Side-chain swaps in a nanobody modelled against a MerR-family regulator

The target was a MerR-family transcriptional regulator with duplicated domains, from Eubacteriales; the sequence used may represent only one domain. The site was largely helical, joining an early stretch of the chain to one near its C-terminus, and mixed hydrophobic with charged side chains. All structures and binding outcomes described here came from computational prediction, and none from laboratory measurement.

Target sequence: MKSYRPIELAKMFNLHSNTIRFYESIGYISKASRKPNGYREFTDKHILQLTICRHILGYRYTNRHIRDTGKLIIICSAESKLIEGKQYAQDYIKIIQNEIEIAEKTAQLLHKWAELKRDTDNSDSIEKFYTRNEVACLLGVTSEAVRNWERNDLIKSDKRGYRNAVLFNNIDLDRIRIIYMLRQTGYSMSAIHRCLMVYDKGQTELVVAALNKTDERELLSVGDCWLSELKKLESAAEEIPLIFDKLKES

Starting nanobody, 124 residues: QVQLQESGGGLVQAGGSLRLSCTVSGRLGDASALGWFRQAAGKGREFVAAMNRYGVLTYHTDSVKGRFTISKDSAKNTMYLQMNSLKPEDTAVYYCAHFGSLKSAQRPEKVENWGQGTQVTVSS

Backbone model:
């Protein structure tokens, strides 16, 4: 059985050796054996655990649900909870794929906005309605987050259902996706509000300026970068269940 | 910029063994992959084997499974292809390849960087 010092793993993963020790200390990898001289001795099992860590950590623009699930996977790996960890890894892929779907739709909407075109309402023949809880579930946020966007006048719906509950249609959902993307990529509530006020007044050419950007390409880049980061994360996530299979064999 | 350099090709009798090496320089992404393709005369490049950047997940095409083994020496940034029980139909130029992800590693159009290639000839 081959063993490794912290510095050897650090070189392998392009990390500082202190990062390896830190991961051990917080339970992201299992405790190393000690040589008679007291020095840490890591094994191929730790290489698998570190690979999982690198496939989950350090991606930008992830939502809370993605990050929380990623931490559960890492802890399961380090604690040899391999059945549960593999299940979380499979769920993780689905969560990321849902976010990619949102990001793709949002990028398309931003390109339409950037073209300064007013689409006539090309409504689909099927109109679907969503409750606040359904919208929150689709985006992986709390219902309180959606309520906060309503209170800040970012989204308004006149549609009501059973017991006067607020309903959102697909046009409302598209707007909420844009709000969500702008929040995920760091825009303030006031910047988003300015953008949406300008858009609502039919001044779509001013949307970029309302977001305090110098040109249209910076705004399009935000959406494309979000999507690009999520696709990198998806590719990494698809390996994780296979790494759990290798851990089971060790 | 990722650079790849193969070595270890040559002439060998059928049933023999050969080990190819690929030295990797430059920065690899965490989810990137490395692999081997081969190109016989008059044919396209075909997938042989691939592994994730860390060498912990490996794949081999069916025709070489059990005979060829892809591996990595992480200390030397070197990928190997150990080829045992060689057959005349294994004769080809072998290319080391770098990919952005393991998912794309079986498709030559997804290769980001190629090595120069090394000739392997298996005589009957």
């Amino acid at each position: 059985m081959k063993s490794y010092r912290p510095i050897e793993l650090a070189k392998m993963f392009n990390l500082h050796s202190n990062t390896i020790r830190f991961y051990e200390s917080i339970g992201y990898i299992s405790k190393a054996s000690r040589k008679p001289n007291g020095y840490r001795e890591f094994t191929d099992k730790h290489i698998l655990q570190l690979t999982i860590c690198r496939h989950i950590l350090g991606y930008r623009y992830t939502n809370r649900h993605i990050r929380d699930t990623g931490k559960l996977i890492i802890i399961c790996s380090a604690e040899s909870k391999l059945i549960e960890g593999k299940q979380y890894a499979q769920d993780y892929i689905k969560i990321i794929q849902n976010e990619i779907e949102i990001a793709e739709k949002t990028a398309q909407l931003l390109h339409k906005w950037a073209e300064l075109k007013r689409d006539t309402d090309n409504s689909d023949s099927i109109e679907k309605f969503y409750t606040r809880n359904e919208v929150a579930c689709l985006l992986g946020v709390t219902s309180e987050a959606v309520r906060n966007w309503e209170r800040n006048d970012l989204i308004k719906s006149d549609k009501r259902g059973y017991r006067n509950a607020v309903l959102f249609n697909n046009i409302d959902l598209d707007r909420i996706r844009i709000i969500y993307m702008l929040r995920q990529t760091g825009y303030s509530m006031s910047a988003i509000h300015r953008c949406l006020m300008v858009y609502d007044k039919g001044q779509t050419e001013l949307v970029v300026a309302a977001l305090n950007k110098t040109d249209e390409r910076e705004l399009l880049s935000v959406g494309d970068c979000w999507l690009s980061e999520l696709k990198k994360l998806e590719s990494a996530a698809e390996e994780i269940p296979l790494i759990f299979d290798k851990l089971k064999e060790s | 910029q990722v650079q790849l350099q193969e070595s270890g090709g040559g002439l060998v009798q059928a049933g023999g063994s050969l080990r190819l090496s690929c030295t990797v320089s430059g920065r690899l992404g965490d989810a990137s992959a490395l692999g081997w393709f081969r190109q016989a005369a008059g044919k396209g490049r075909e997938f042989v084997a691939a592994m994730n950047r860390y060498g912990v997940l490996t794949y081999h095409t069916d025709s070489v499974k059990g005979r060829f083994t892809i591996s990595k020496d992480s200390a030397k940034n070197t990928m190997y292809l150990q080829m045992n029980s060689l057959k005349p139909e294994d004769t080809a130029v072998y290319y080391c390849a770098h990919f952005g992800s393991l998912k794309s590693a079986q498709r030559p159009e997804k290769v980001e960087n190629w090595g120069q290639g090394t000739q392997v000839t298996v005589s009957s």

Numbering is sequential along each chain and follows no antibody scheme. In the starting model, the binder's CDR2 spanned the site, from target F13 and L48 to the helix bearing E239 and K246. CDR1 lay by target R54 and A236, CDR3 by E238 and E239, and framework S74 against M12. Each variant was compared with its parent, the best design up to that point. All swaps were in the binder.

(1) The predicted binding outcome for R53->K, with the starting design as parent, was a wash. This CDR2 arginine had only grazed target M12 and N14, and the lysine made no lasting contact. The swap kept the positive charge and apparently gave up little of value. The parent was retained.

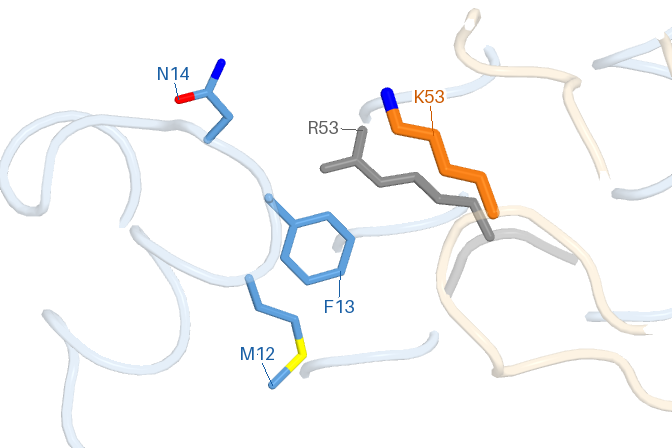
R53->K near target M12, F13 and N14, with the old side chain in gray, the new in orange and target residues in blue. In every panel, a dashed line is a polar contact in that particular model; the text goes by what most predictions agree on, which may be fewer bonds.

(2) For A31->D, the model indicated impaired binding, and the swap was dropped. The CDR1 alanine had rested against target A236, whereas aspartate only brushed target Y59, K232 and S235. A carboxylate is costly to strip of water and was probably a poor substitute for a methyl group in this small nonpolar contact.

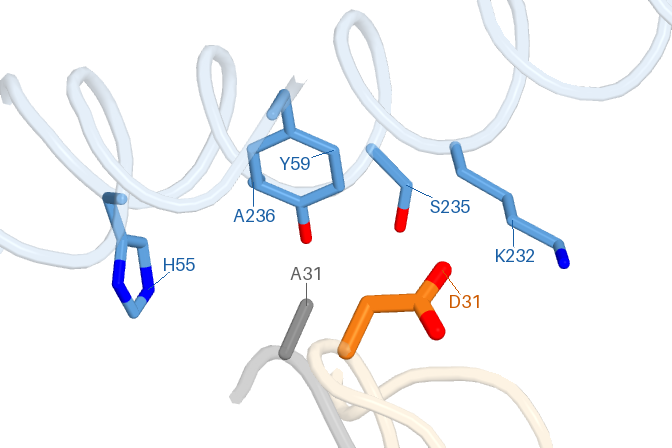
A31->D among target H55, Y59, K232, S235 and A236.

(3) L57->R, in short, likely meant much worse binding, and it was not kept. The CDR2 leucine had lain against target L242 and I243, flanked by E239 and K246. With arginine, the model could not place the binder reliably. The probable cause was a long, charged group forced onto a hydrophobic patch, for which the nearby glutamate evidently did not compensate.

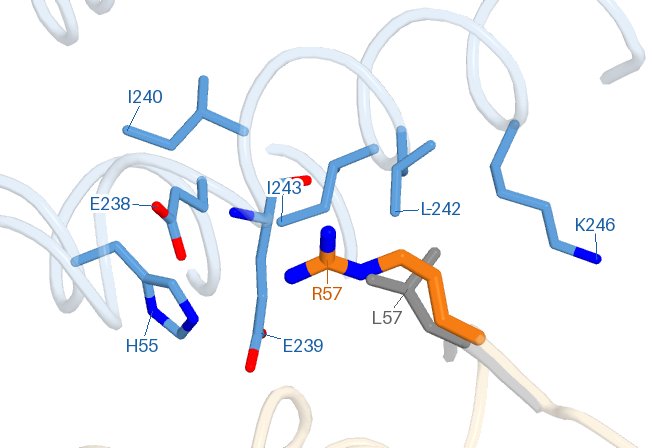
L57->R, laid onto the parent's pose, with target E239, L242, I243 and K246.

(4) V111->A in CDR3 was predicted to favor binding, and this variant became the parent. Neither valine nor alanine made sustained contact with the target, so the contacts did not explain the gain. An indirect effect on the shape of the loop was one possibility.

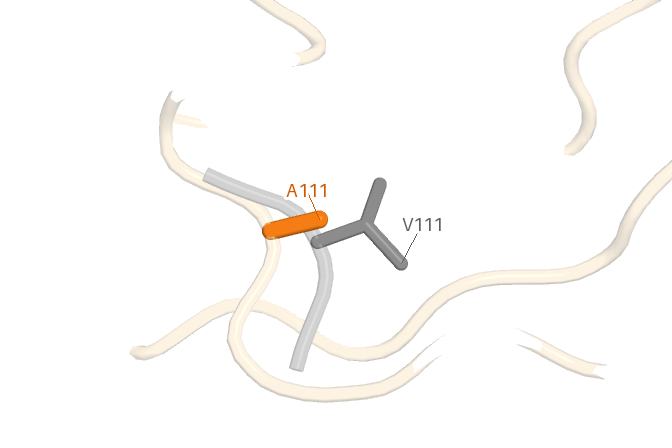
V111->A, with no target residue close enough to be drawn.

(5) The variant combining S101->G and L102->E was classed by prediction as strongly affinity-reducing and was discarded. In the parent's CDR3, S101 had skimmed target S235 and L102 had leaned on target E239; the variant yielded no dependable model of the complex. A glutamate beside E239 could have been repelled, and glycine could have loosened the loop, but the two effects were not separated.

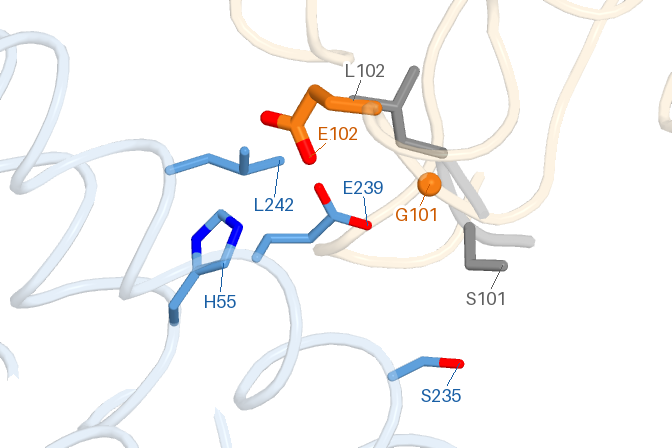
S101->G and L102->E near target H55, S235, E239 and L242.

(6) In terms of predicted binding, D30->W with Y54->L was a step backward from the parent, which stayed. Tryptophan exchanged the CDR1 salt bridge to target R54 for contact with F13, R54 and H55, including a hydrogen bond to H55. In CDR2, leucine kept the tyrosine's contact with target F13 but lost T51 and H55, and binder S74 left target M12. The new contacts apparently did not offset the losses, though neither swap could be blamed alone.

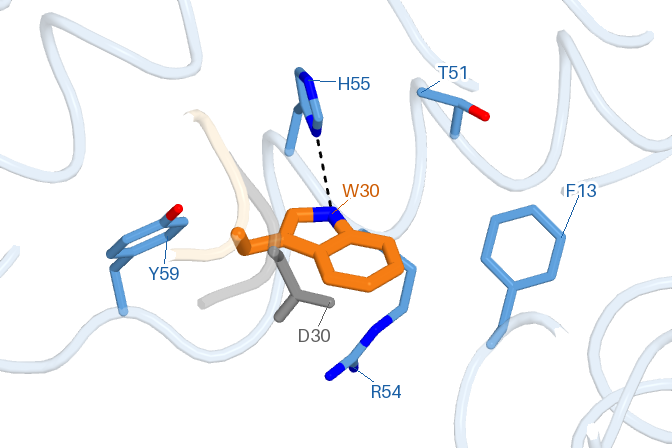
D30->W with target F13, T51, R54, H55 and Y59.

(7) The computed outcome for R53->V with S101->L was a loss, so neither was carried forward. Valine gave up the arginine's marginal contacts with target M12, F13 and N14. Leucine pressed against target K232 and S235, where serine had only grazed S235, and the salt bridge of binder K103 moved from target E238 to E234. Added bulk may have displaced CDR3, although a contribution from valine could not be excluded.

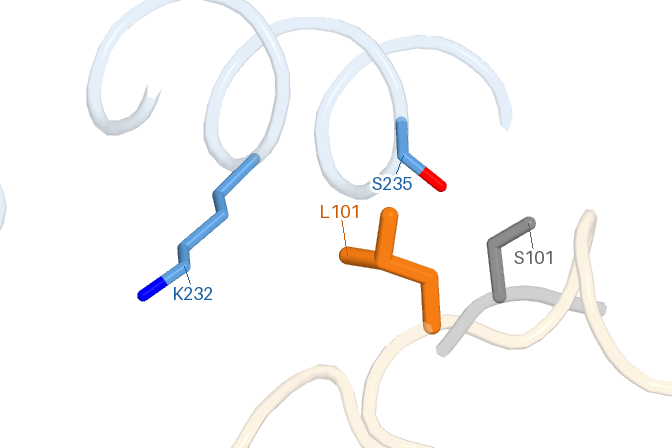
S101->L beside target K232 and S235.

(8) Modelling of Y54->F indicated impaired binding, and the parent was kept. Phenylalanine met the same target residues as tyrosine, F13, T51 and H55, so the contacts offered no explanation. Since only the hydroxyl had been removed, that group seemed to matter, perhaps by suiting the polar surroundings of the ring.

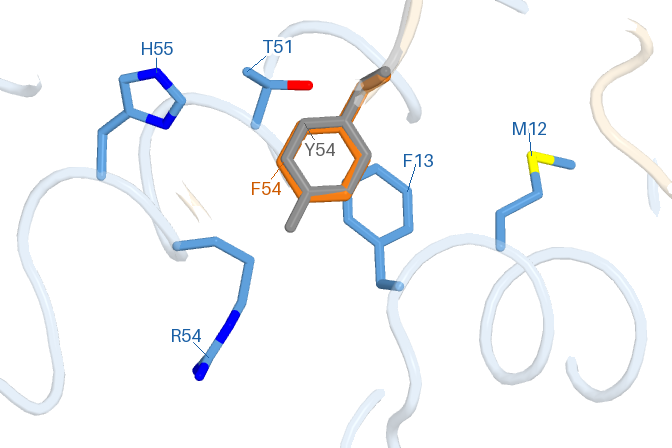
Y54->F with target M12, F13, T51, R54 and H55.

(9) The short version for V56->P was likely much worse binding, and it was set aside. Proline kept the valine's contact with target L48 and added T51. Elsewhere, binder A31 reached target H55, Y54 reached target R54, and L102 gained a backbone hydrogen bond to target E239. These additions did not account for the loss. Proline lacks an amide hydrogen and restricts the backbone, so it may have strained CDR2.

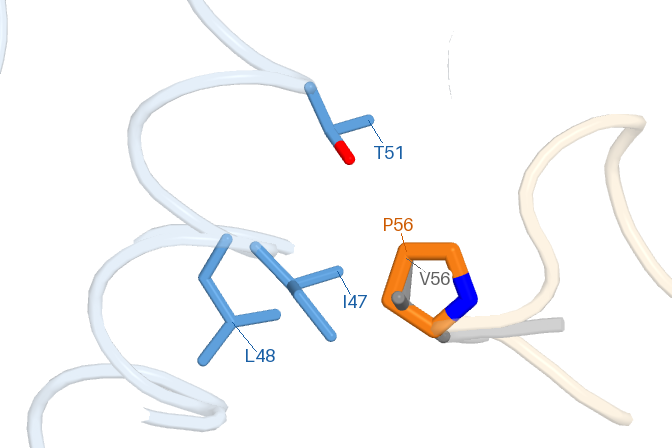
V56->P beside target I47, L48 and T51.

(10) D30->G in CDR1, with K103->R in CDR3, had a neutral predicted influence on binding, leaving the parent in place. Glycine lost the salt bridge to target R54 and only brushed target Y59. Arginine preserved the lysine's salt bridge to target E238, and binder A31 gained contact with target S235. The bridge to R54 thus appeared dispensable, unless the other changes had compensated for it.

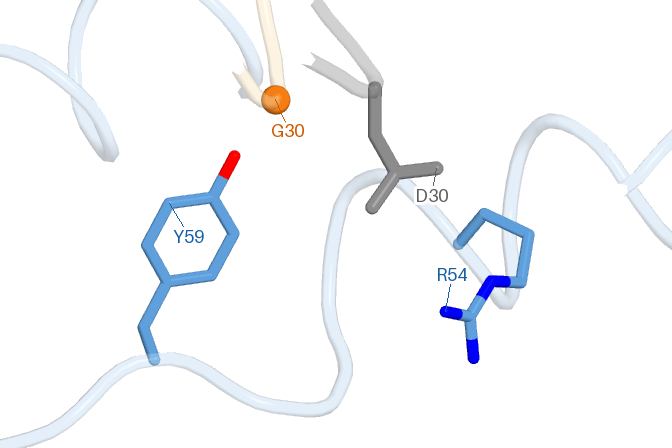
D30->G near target R54 and Y59.

(11) The model classed A31->F with Y54->G as strongly affinity-reducing, and the variant was abandoned. Phenylalanine extended the alanine's contact from target A236 to H55 and S235, while glycine lost the tyrosine's hold on target F13, T51 and H55. The binder shifted, separating its D30, V56 and S74 from target R54, L48 and M12, respectively. Crowding at position 31, the missing ring at 54, or both could have moved it.

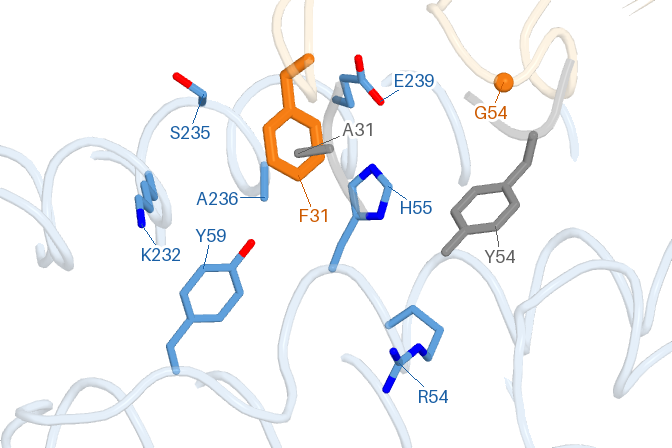
A31->F and Y54->G with target R54, H55, S235, A236 and E239.

(12) For predicted binding, D30->N with A31->G was an improvement, and the variant became the parent. Asparagine gave up the salt bridge to target R54 and lightly touched target Y59. Glycine replaced the firm contact on target A236 with glancing ones to H55, S235, A236 and E239, while binder N52, hydrogen-bonded to E239 in the starting model, now nestled against it. A smaller, uncharged CDR1 segment may have let the binder seat better, but the credit belonged to the pair.

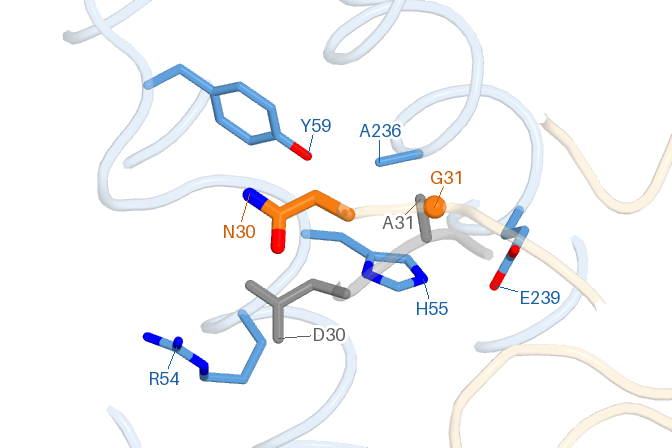
D30->N and A31->G with target R54, H55, Y59, A236 and E239.

(13) Against this parent, the predicted outcome for N30->D with Y54->F was a large loss, and both were dropped. The restored aspartate only grazed target R54 and H55, forming no salt bridge. Phenylalanine kept the ring's contacts with target F13, R54 and H55 and added T51, but binder N52 lost its close fit against target E239. The result agreed with the earlier cost of removing the hydroxyl, although the aspartate may have added to it.

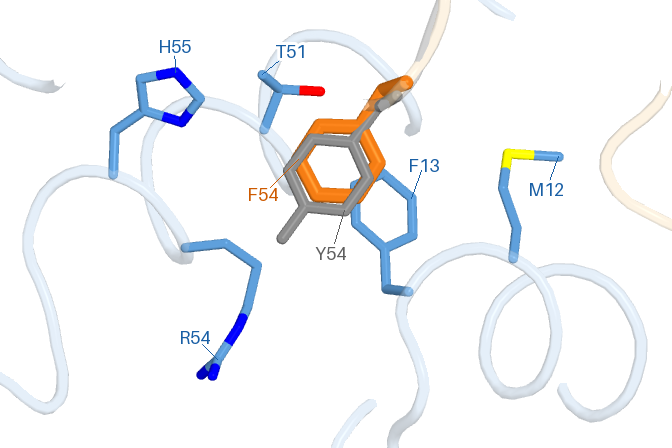
Y54->F with target M12, F13, T51, R54 and H55.

(14) The model returned impaired binding for S101->N, which was not adopted. Serine by now sat firmly against target S235, and asparagine did likewise, but binder N52 again lost its packing with target E239. The larger side chain may have held the binder slightly away from this helix.

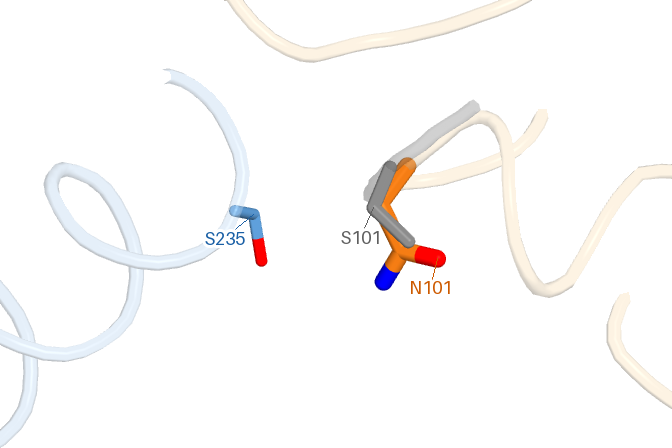
S101->N beside target S235.

(15) Y59->M with S101->T, in brief, likely meant far worse binding, so the parent stood. The binder's Y59, in CDR2, had skimmed target L242, and methionine made no persistent contact. Threonine remained against target S235, while the snug contact between binder N52 and target E239 disappeared. This fitted a shortage of room at position 101, though loss of the tyrosine could also have been responsible.

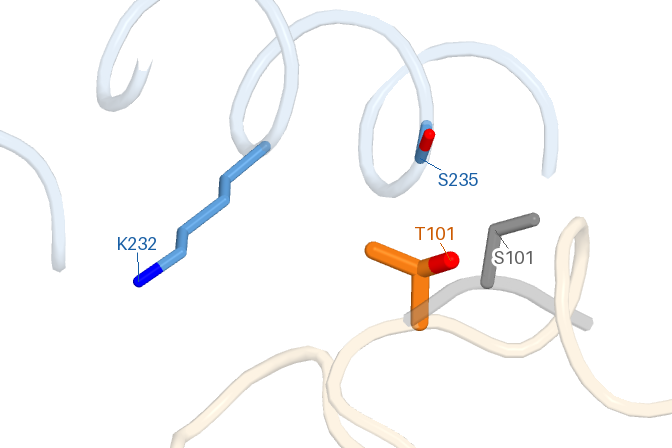
S101->T beside target K232 and S235.

(16) Q106->R in CDR3 was computed to have a neutral influence on binding and was not carried forward. Neither side chain engaged the target consistently, which probably explained why an added positive charge made little difference.

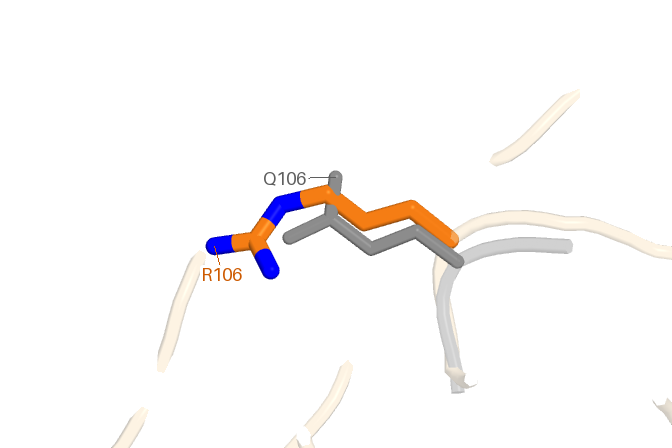
Q106->R, with no target residue near enough to be drawn.

(17) G29->D with S101->A was classed by prediction as affinity-enhancing, and the variant replaced the parent. Glycine in CDR1 had made no stable contact, whereas aspartate hydrogen-bonded to target Y59 and lay against K232, whose positive charge should suit it. Alanine eased the contact with target S235 to a light touch, and binder K103 settled against target E238. Either the new polar anchor or the smaller side chain could have supplied the gain.

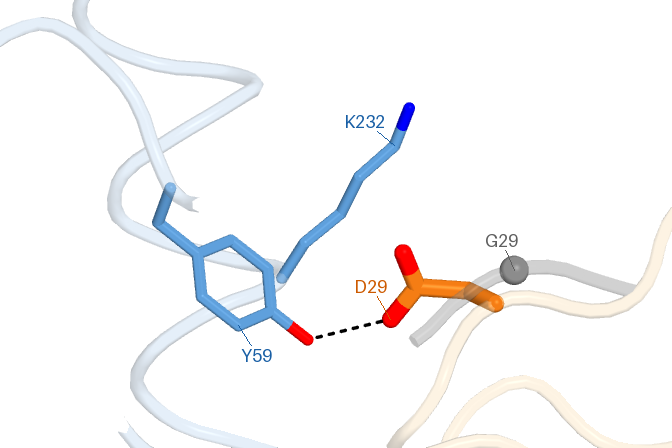
G29->D with target Y59 and K232.

This variant was the best overall, carrying G29->D, D30->N, A31->G, S101->A and V111->A. Its predicted binding was far better than that of the starting design, and its interface was modelled with confidence. In that model, binder N30 lay against target R54 and hydrogen-bonded to its backbone.

Final sequence: QVQLQESGGGLVQAGGSLRLSCTVSGRLDNGSALGWFRQAAGKGREFVAAMNRYGVLTYHTDSVKGRFTISKDSAKNTMYLQMNSLKPEDTAVYYCAHFGALKSAQRPEKAENWGQGTQVTVSS

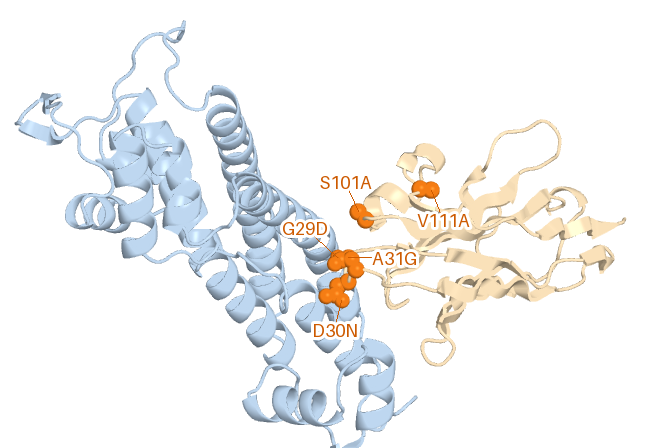
The whole final complex, with the target in pale blue, the binder in pale orange and side chains differing from the start as orange spheres.

The predictions favored an interface centred on the binder's CDR2: tyrosine, with its hydroxyl, at 54 against target F13, T51, R54 and H55; valine at 56 on target L48; and leucine at 57 on target L242 and I243. Around this core, binder N52 and L102 engaged target E239, lysine or apparently arginine at 103 paired with target E238, and S74 met target M12. From paired swaps, the predictions also favored an aspartate at binder position 29 facing target Y59 and K232, a neutral asparagine at 30, and very small residues at 31 and 101 beside target S235 and A236. Alanine was preferred to valine at 111, for reasons the contacts did not reveal.

The predictions disfavored arginine at binder position 57, proline at 56, aspartate at 31, and every tested variant that replaced Y54 or enlarged residue 101. Glutamate at 102 and phenylalanine at 31 were suspect, though each was tried only with another swap. Extra contacts did not by themselves improve predicted binding, which appeared to depend on keeping the CDR2 core intact and leaving room along the target helix that bears E239.